This site asks a binder to deal with mixed chemistry: hydrophobic side chains lie near glutamates and lysines on a surface made of helix, strands and loops. Covering nonpolar groups is generally favorable, but any polar group that loses its water needs a new partner.

The target is an AbrB/MazE/SpoVT family DNA-binding domain-containing protein from Ignisphaera, possibly a single domain of it: MEQTLSKKIRVREVEVRRIIGKKNVKNKTYSYEYYTLSLNLYVPRNIVERYGYEFVVIRDEDKGIITLMPKKLAEEQGIISK

The starting binder is an antibody Fv: VH: QVQLQESGPGLVKPSETLSLTCTVSGFSDPDYNAHWVRQAPGKGLEWLGVIFFGILTVYNTPFTSRLTISVDTSKNQFSLKLSSVTAADTAVYYCARVYYNAFIHWGQGTLVTVSS VL: EIVLTQSPDFQSVTPKEKVTITCRASQSVSSGVHWYQQKPDQSPKLLIKHASTLHSGIPSRFSGSGSGTDFTLTINSLEAEDAATYYCQQSKNMQLTFGQGTKLEIK

This is the structural model for those sequences.
């Protein structure tokens, strides 16, 4: 469910999924796990028209923050090299 | 246009925390990038760090334990705190903004002297 | 850390002469080098971005060239107002670094 915090700010709650896999190597079975965030994000048309289709995902593992933004915006602001 | 203005105390005692503020005015979004760069007297430019969109920080490696860069969007301000200062931290401090990886806007700079 | 070494450290030049300043990177930075001019008691001023692109409002006597590790700032016909210290800066990675500076004086 998306919530409106201000005129142009929306908040959506999402949940991490735990994936457990198994792999056979040399007649032994190994378990492994990983975590994914399955997002079907609606991107407003004006953002796509302004910045195009390419986005970057920035993971700050020290702060636990994951940021999505248009690649063009990240280039403009100097987050990534052009 | 975009204007940057540094402010803060010009004199800081050794072992204390240097604290500076950069006020952004003109055509600007307070969530944009904010860099700090310093210059010791008679020396070259040294990049200290950046904050992007008020939340993403990158610090020059030697400063990671002493440096904090933050944003107060309600005041359109960015801040620098450098702890445990010594005479080696005496410098002119600049705030600056980057566009496509080049520094296009600079504040006028403020001299901070670390002295007893 | 990417170290930028400028040459020369200091140069005294006659007006109207061509001036060349070099910047050598310790590893490839592609075209991610930018040039700044700083006059005494002033903030740095962007001259050239991305090795060769002249910034808006900068006189055409300034030009830049290079890629990889070797970069050059050229002042084609020096004016008295060009007496300043010049810095290169790399942006290949987020640990931004500047060259040590090149001071130009007018004879």
């Amino acid at each position: 469910m998306e919530q409106t915090l201000s005129k142009k700010i929306r908040v959506r709650e999402v949940e991490v999924r735990r994936i457990i896999g198994k792999k056979n190597v040399k007649n032994k079975t190994y378990s492994y796990e990983y975590y994914t965030l399955s997002l079907n994000l609606y991107v407003p048309r004006n953002i796509v028209e302004r910045y195009g289709y390419e986005f970057v995902v920035i993971r700050d593992e020290d702060k636990g923050i994951i940021t999505l933004m248009p690649k063009k915006l990240a280039e403009e602001q100097g987050i990534i090299s052009k | 246009q975009v204007q940057l203005q540094e402010s803060g105390p010009g004199l800081v005692k050794p072992s204390e925390t240097l604290s500076l503020t950069c006020t952004v005015s003109g055509f600007s979004d307070p969530d944009y990038n904010a860099h700090w760069v310093r210059q010791a007297p008679g020396k070259g430019l040294e990049w200290l760090g950046v904050i992007f969109f008020g939340i993403l920080t990158v610090y020059n490696t030697p400063f990671t334990s002493r440096l904090t860069i933050s944003v107060d969007t309600s005041k359109n301000q960015f801040s620098l705190k450098l702890s445990s200062v010594t005479a080696a931290d005496t410098a002119v401090y600049y705030c600056a903004r980057v566009y496509y990886n080049a520094f296009i806007h600079w504040g006028q700079g403020t001299l901070v002297t670390v002295s007893s | 850390e990417i170290v930028l070494t400028q040459s020369p450290d200091f140069q005294s030049v006659t007006p109207k002469e061509k001036v060349t300043i070099t910047c050598r990177a310790s590893q490839s930075v592609s075209s991610g080098v930018h040039w700044y001019q700083q006059k005494p008691d002033q903030s740095p001023k962007l001259l050239i971005k991305h090795a060769s692109t002249l910034h808006s409002g900068i006189p055409s006597r300034f030009s830049g060239s290079g890629s990889g590790t070797d970069f050059t700032l050229t002042i084609n016909s020096l004016e008295a107002e060009d007496a300043a210290t010049y810095y290169c800066q790399q942006s290949k990675n987020m640990q931004l670094t500047f060259g040590q500076g090149t001071k130009l004086e007018i004879k």

HC and LC mark the binder's heavy and light chains, numbered sequentially as shown and not by an antibody scheme. Every structure and outcome here is a computed prediction, and none comes from an experiment. Each step mutates the reference, the best design so far, and is compared with it.

## Step 1

HC D31H in CDR-H1 and HC V98T in CDR-H3 go in together. The starting design has no reliable placement on the target, so the old residues have no assignable contacts.

The result is a predicted gain and becomes the reference. HC H31 makes no lasting contact, while HC T98 grazes target E76 and Q77. Removing a negative charge may help beside an acidic helix, but neither mutation is isolated.

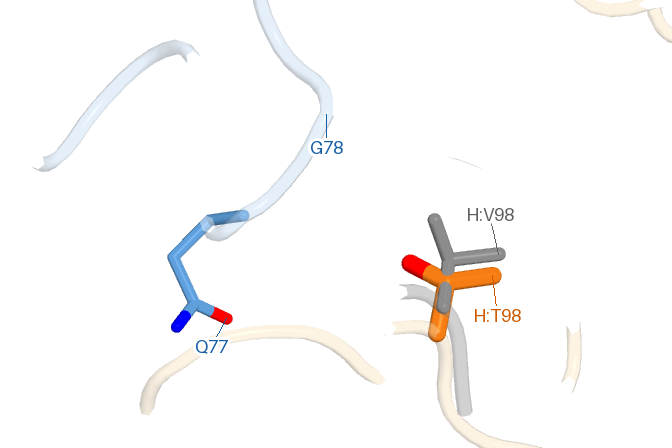
HC V98T with target Q77 and G78, showing the old side chain in gray, the new one in orange and target residues in blue. Here and below, any dashes link polar atoms that lie close in one sampled model; only those that persist from model to model count as bonds in the text.

## Step 2

This step combines HC F52Y, Y99E and Y100L. HC F52 in CDR-H2 rests on target Q77, G78 and I79. In CDR-H3, HC Y99 lies against target E76, and HC Y100 covers target E75, E76 and K82, with a backbone-to-backbone hydrogen bond to E76.

A large predicted loss follows, and the reference stays. The variant cannot be placed reliably. A glutamate beside target E76 could be repelled, though the added hydroxyl or the ring lost at HC 100 may matter too.

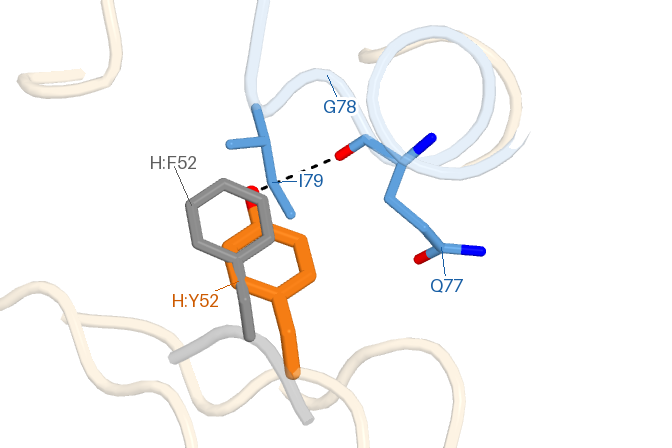
HC F52Y with target Q77, G78 and I79.

## Step 3

LC K92R exchanges one positive side chain for another in CDR-L3, where the lysine's backbone hydrogen-bonds to target S81.

The prediction is essentially unchanged, so lysine stays. Arginine makes the same bond, as is reasonable for a contact that runs through the main chain.

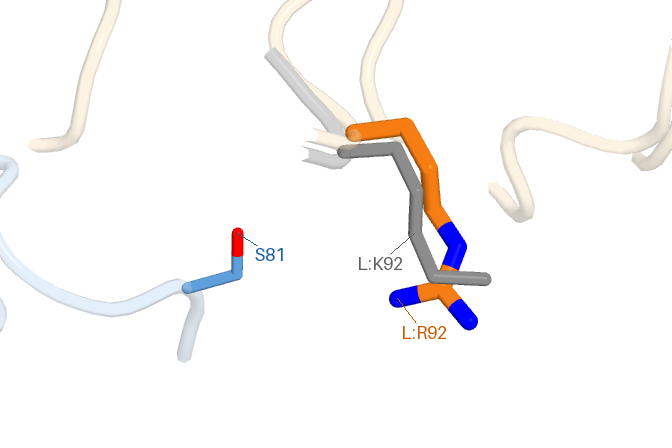
LC K92R beside target S81.

## Step 4

LC M94, also in CDR-L3, leans on target I79. LC M94F puts a rigid ring in its place.

This gives a predicted loss and is dropped. Phenylalanine still meets target I79, so the contacts offer no clear explanation. Flexible methionine may fit the branched isoleucine more easily.

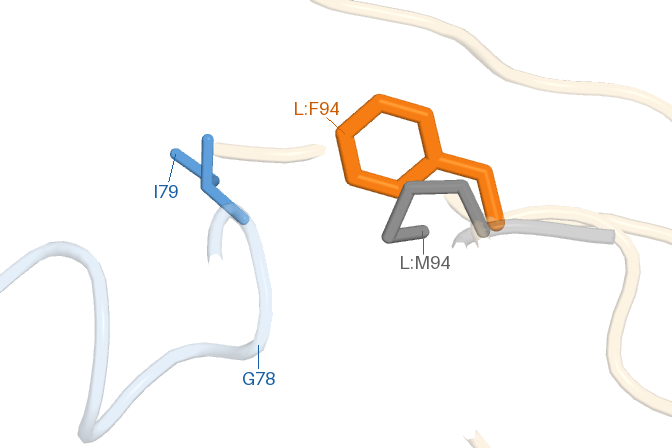
LC M94F with target G78 and I79.

## Step 5

HC G54I adds a side chain at a CDR-H2 position with no persistent contact. HC N101G removes one in CDR-H3 that lies against target G78 and hydrogen-bonds to its backbone.

Together they bring a predicted loss, leaving the reference in place. No dependable pose emerges, so the effects of added bulk, a missing bond and altered loop flexibility cannot be separated.

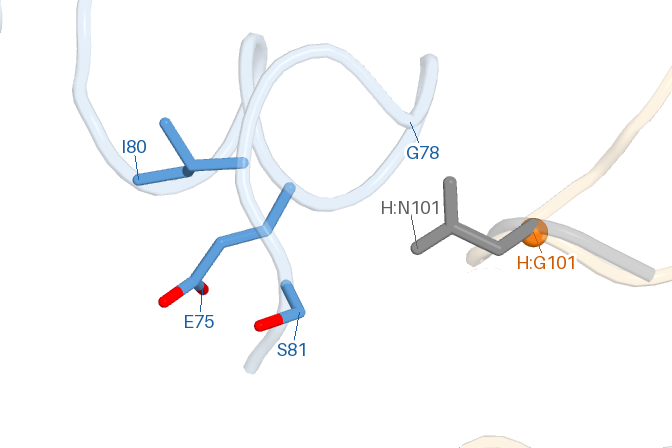
HC N101G with target E75, G78, I80 and S81.

## Step 6

HC F53E replaces a CDR-H2 ring that sits against target M69, L73, Q77 and I79.

The predicted loss is large, and phenylalanine stays. The variant has no convincing placement. Glutamate probably gives up nonpolar packing while bringing a charge to a largely hydrophobic patch.

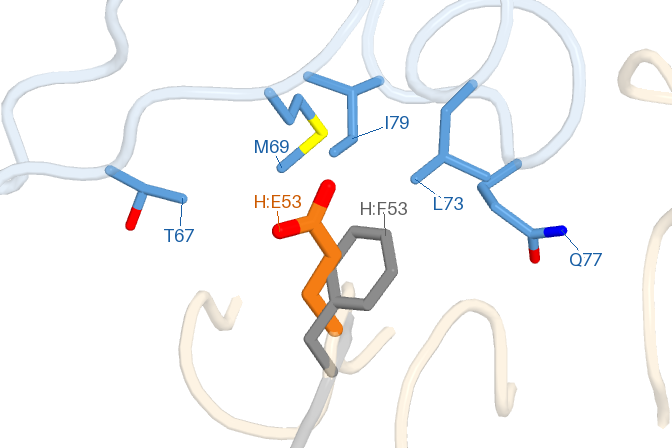
HC F53E laid onto the earlier design's pose, with target T67, M69, L73, Q77 and I79.

## Step 7

HC I55G, N101G and I104V all shrink side chains. HC I55 contacts target I65 and hydrogen-bonds through its backbone to target K63. HC N101 bonds to target G78, and HC I104 has no regular partner on the target.

The combination yields a predicted gain, and all three mutations enter the reference. HC G55 keeps the bond to target K63, while HC G101 and V104 make no stable contact. Elsewhere, HC H31 settles on target L73 and HC N33 gains a hydrogen bond to the backbone of target Q77. HC Y32, F53 and Y99 lose their packing against target Q77, I79 and E76, respectively. Smaller residues may let the loops reseat, although no single mutation can take the credit.

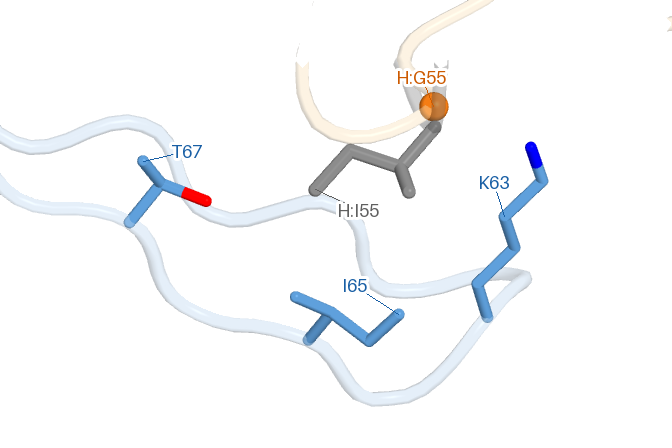
HC I55G with target K63, I65 and T67.

## Step 8

HC G55L is combined with LC S31T and LC K92R. The backbones of HC G55 and LC K92 bond to target K63 and S81, respectively, while LC S31 in CDR-L1 has no consistent contact.

The outcome is a predicted loss, and none is kept. Both backbone bonds survive, LC R92 adds a hydrogen bond to target S81, and LC T31 remains unengaged. HC Y32 returns to target Q77, but the contacts just gained by HC H31 and N33 disappear. Bulk at HC 55 may undo the reseating, though it is not tested alone.

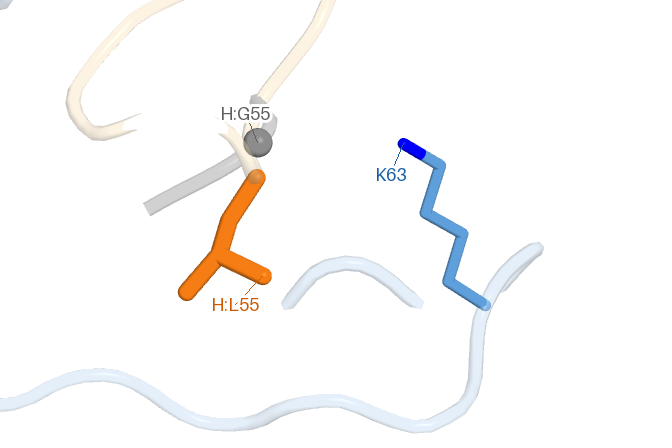
HC G55L beside target K63.

## Step 9

LC M94F is tried on the current reference, in which methionine still rests against target I79.

It again produces a predicted loss and is discarded. This time the ring only brushes target G78 and I79. Both attempts suggest that methionine's shape suits this spot better.

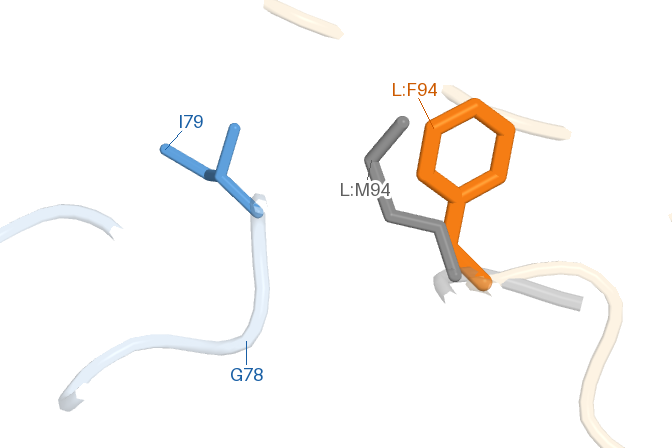
LC M94F near target G78 and I79.

## Step 10

HC F53Y adds a hydroxyl to the ring that now covers target M69, L73 and Q77.

A predicted loss leaves the reference as it is. Tyrosine retains only a glancing contact with target M69. HC L56 picks up target I58, but HC N33 loses its bond to the backbone of target Q77. As with glutamate, a polar tip seems poorly suited to this patch.

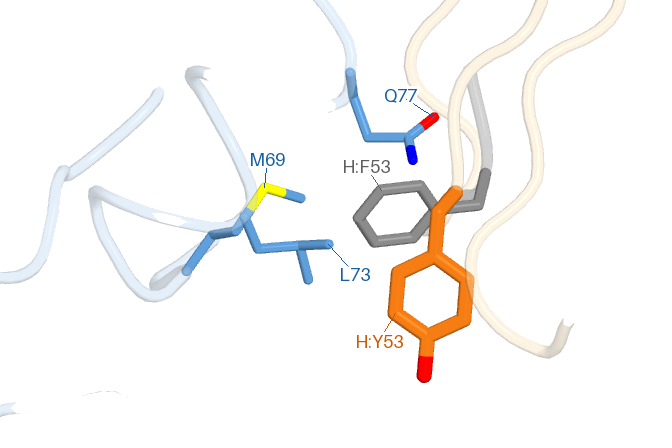
HC F53Y with target M69, L73 and Q77.

## Step 11

HC F53L and Y100L turn two aromatics into leucines. The first lies on target M69, L73 and Q77, and the second on target E75 and E76, with a main-chain bond to E76.

The pair registers a predicted loss and is set aside. HC L100 preserves the tyrosine's contacts, whereas HC L53 trades its packing for a backbone hydrogen bond to target Q77. HC Y99 regains target E76, and HC N33 loses a hydrogen bond to target Q77. Uncovering the hydrophobic patch is a plausible cause, but either mutation could contribute.

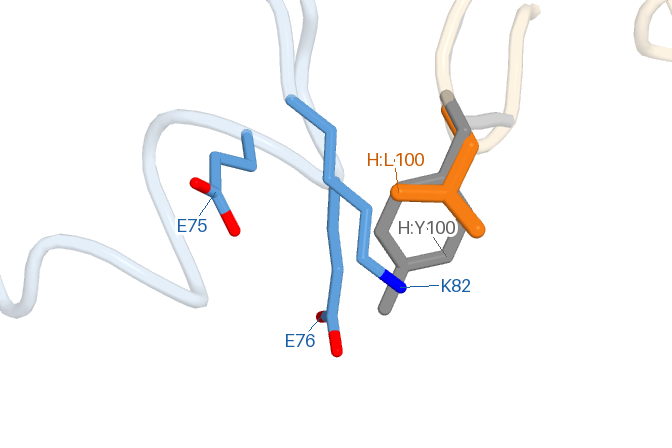
HC Y100L with target E75, E76 and K82.

## Step 12

LC G32N places an amide in CDR-L1, where glycine has no sustained contact with the target.

A predicted gain makes this the new reference. Asparagine lightly touches target S81 and K82. A polar side chain may complement these polar residues at the end of the target chain, though such faint contact is a thin explanation.

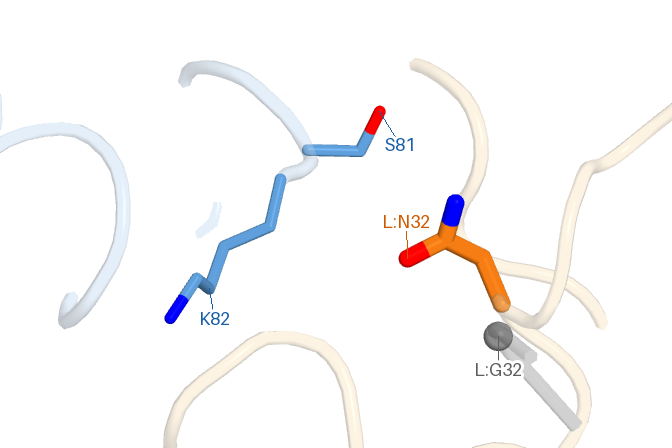
LC G32N with target S81 and K82.

## Step 13

HC S28T adds a methyl group to a CDR-H1 residue that does not engage the target.

The prediction holds about level, and serine is retained. Threonine also stays clear of the target, which probably explains the indifference.

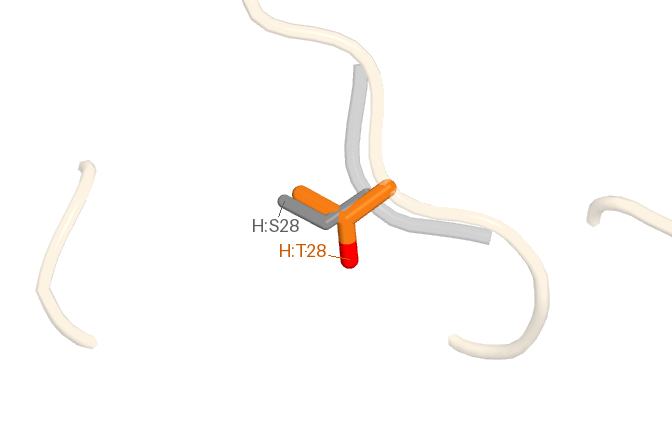
HC S28T, with no target residue close enough to draw.

## Step 14

HC G101S and LC S91D alter CDR-H3 and CDR-L3. The glycine just reaches target G78, and the serine skims target S81.

Here the result is a large predicted loss, and neither is carried forward. There is no trustworthy pose to inspect. Serine might crowd or stiffen its loop, or aspartate might bury an unpaired charge.

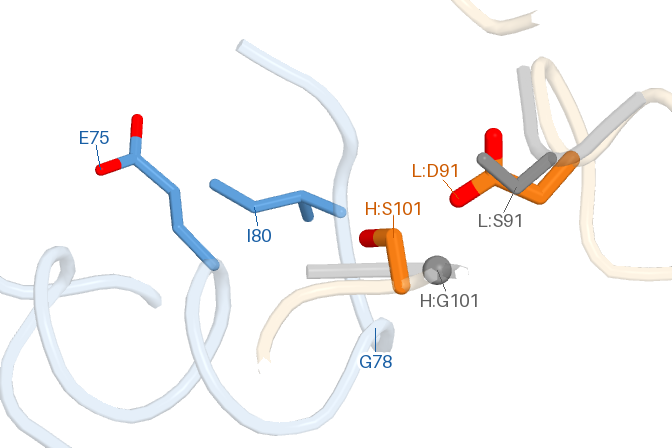
LC S91D and HC G101S laid onto the earlier design's pose, with target E75, G78 and I80.

## Step 15

HC G54I is made on its own. The glycine still has no steady partner on the target.

The mutation brings a predicted gain and joins the reference. Isoleucine nestles against target T67, probably extending the nonpolar surface of HC F52 and F53 onto a target strand. The design now holds both mutations that gave a predicted loss in step 5, so their effect appears to depend on the surrounding sequence. The neighboring HC G55 may supply room or flexibility that was missing then.

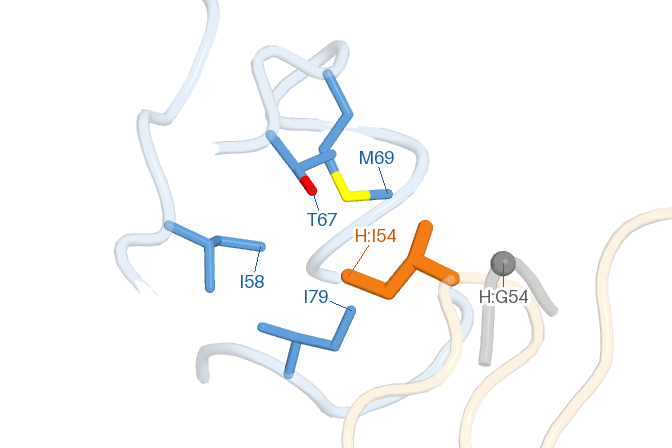
HC G54I with target I58, T67, M69 and I79.

## Step 16

HC G55I restores isoleucine where the backbone bonds to target K63. HC Y100F removes the hydroxyl from a residue that covers target E75, E76 and K82 and shares a main-chain bond with E76.

This pair incurs a large predicted loss and is not kept. All those contacts persist, so they do not account for it. Adjacent isoleucines could strain CDR-H2, or the hydroxyl could be useful among charged neighbors.

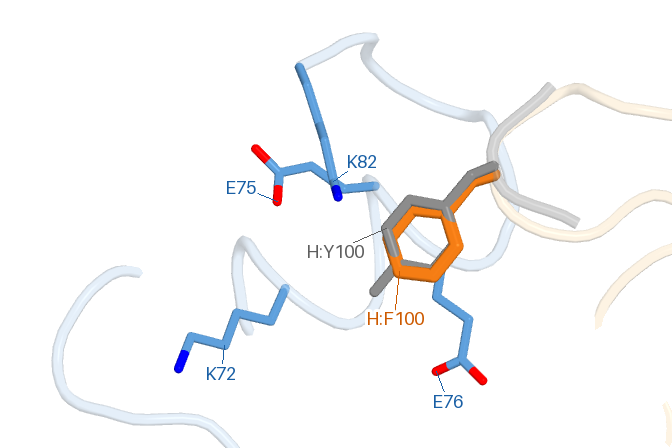
HC Y100F with target K72, E75, E76 and K82.

## Step 17

LC S91R puts a long, positive side chain where serine has only marginal contact with target S81.

The comparison shows a predicted loss, so serine stays. Arginine lies against target G78 and hydrogen-bonds to its backbone. HC H31 gains target Q77 and HC I54 gains target M69 and I79, while HC F52 loses target Q77. The added contacts may not repay the cost of confining a large charged group.

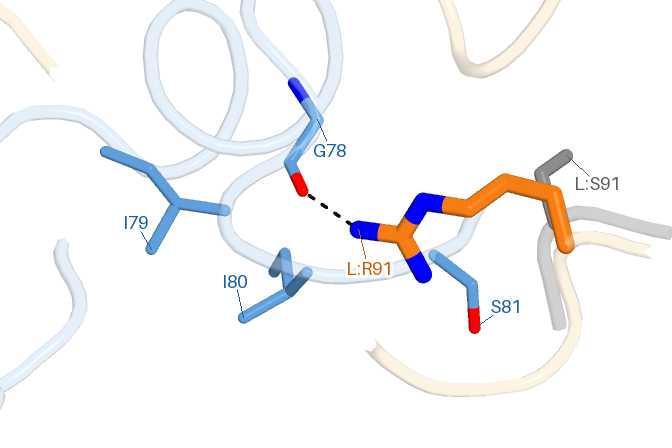
LC S91R with target G78, I79, I80 and S81.

## The resulting design

The best design overall is the reference from step 15: VH: QVQLQESGPGLVKPSETLSLTCTVSGFSDPHYNAHWVRQAPGKGLEWLGVIFFIGLTVYNTPFTSRLTISVDTSKNQFSLKLSSVTAADTAVYYCARTYYGAFVHWGQGTLVTVSS VL: EIVLTQSPDFQSVTPKEKVTITCRASQSVSSNVHWYQQKPDQSPKLLIKHASTLHSGIPSRFSGSGSGTDFTLTINSLEAEDAATYYCQQSKNMQLTFGQGTKLEIK

It carries HC D31H, G54I, I55G, V98T, N101G and I104V, plus LC G32N. Its predicted gain over the start is large, and its modelled interface is moderately confident.

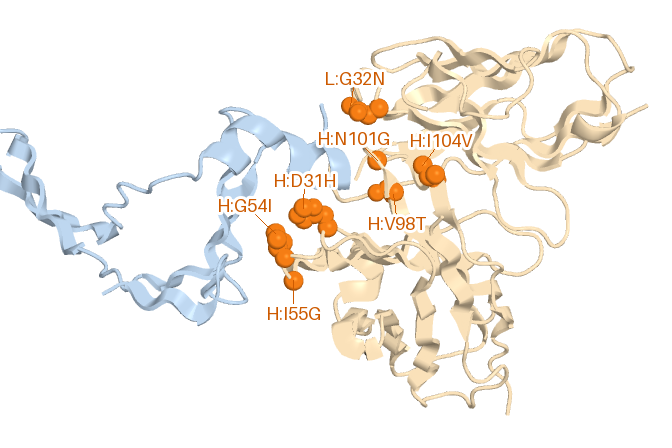
The whole final complex, with the target in pale blue, the binder in pale orange and side chains that differ from the start as orange spheres.

## What this target wants

The predictions favor a nonpolar CDR-H2 face: HC F52 over target Q77, G78 and I79, HC F53 on target M69, L73 and Q77, and HC I54 against target T67. Around it, HC H31 meets target L73, flexible LC M94 meets target I79, and HC Y100 spans the charged target residues E75, E76 and K82.

The modelled hydrogen bonds rely heavily on the main chain. The backbones of HC G55, HC Y100 and LC K92 engage target K63, E76 and S81, respectively, while HC N33 uses both backbone and amide to hold target Q77. Asparagine is favored over glycine at LC 32. Glycine appears to suit HC 55 and 101, although that evidence comes only from combined mutations.

The predictions argue against a charge or hydroxyl at HC 53, phenylalanine at LC 94 and arginine at LC 91. Aspartate at LC 91, bulk at HC 55 and replacements of HC Y100 also accompany predicted losses, though none is tested alone. Overall, close fit and adaptable loops appear to matter more than simply adding contacts.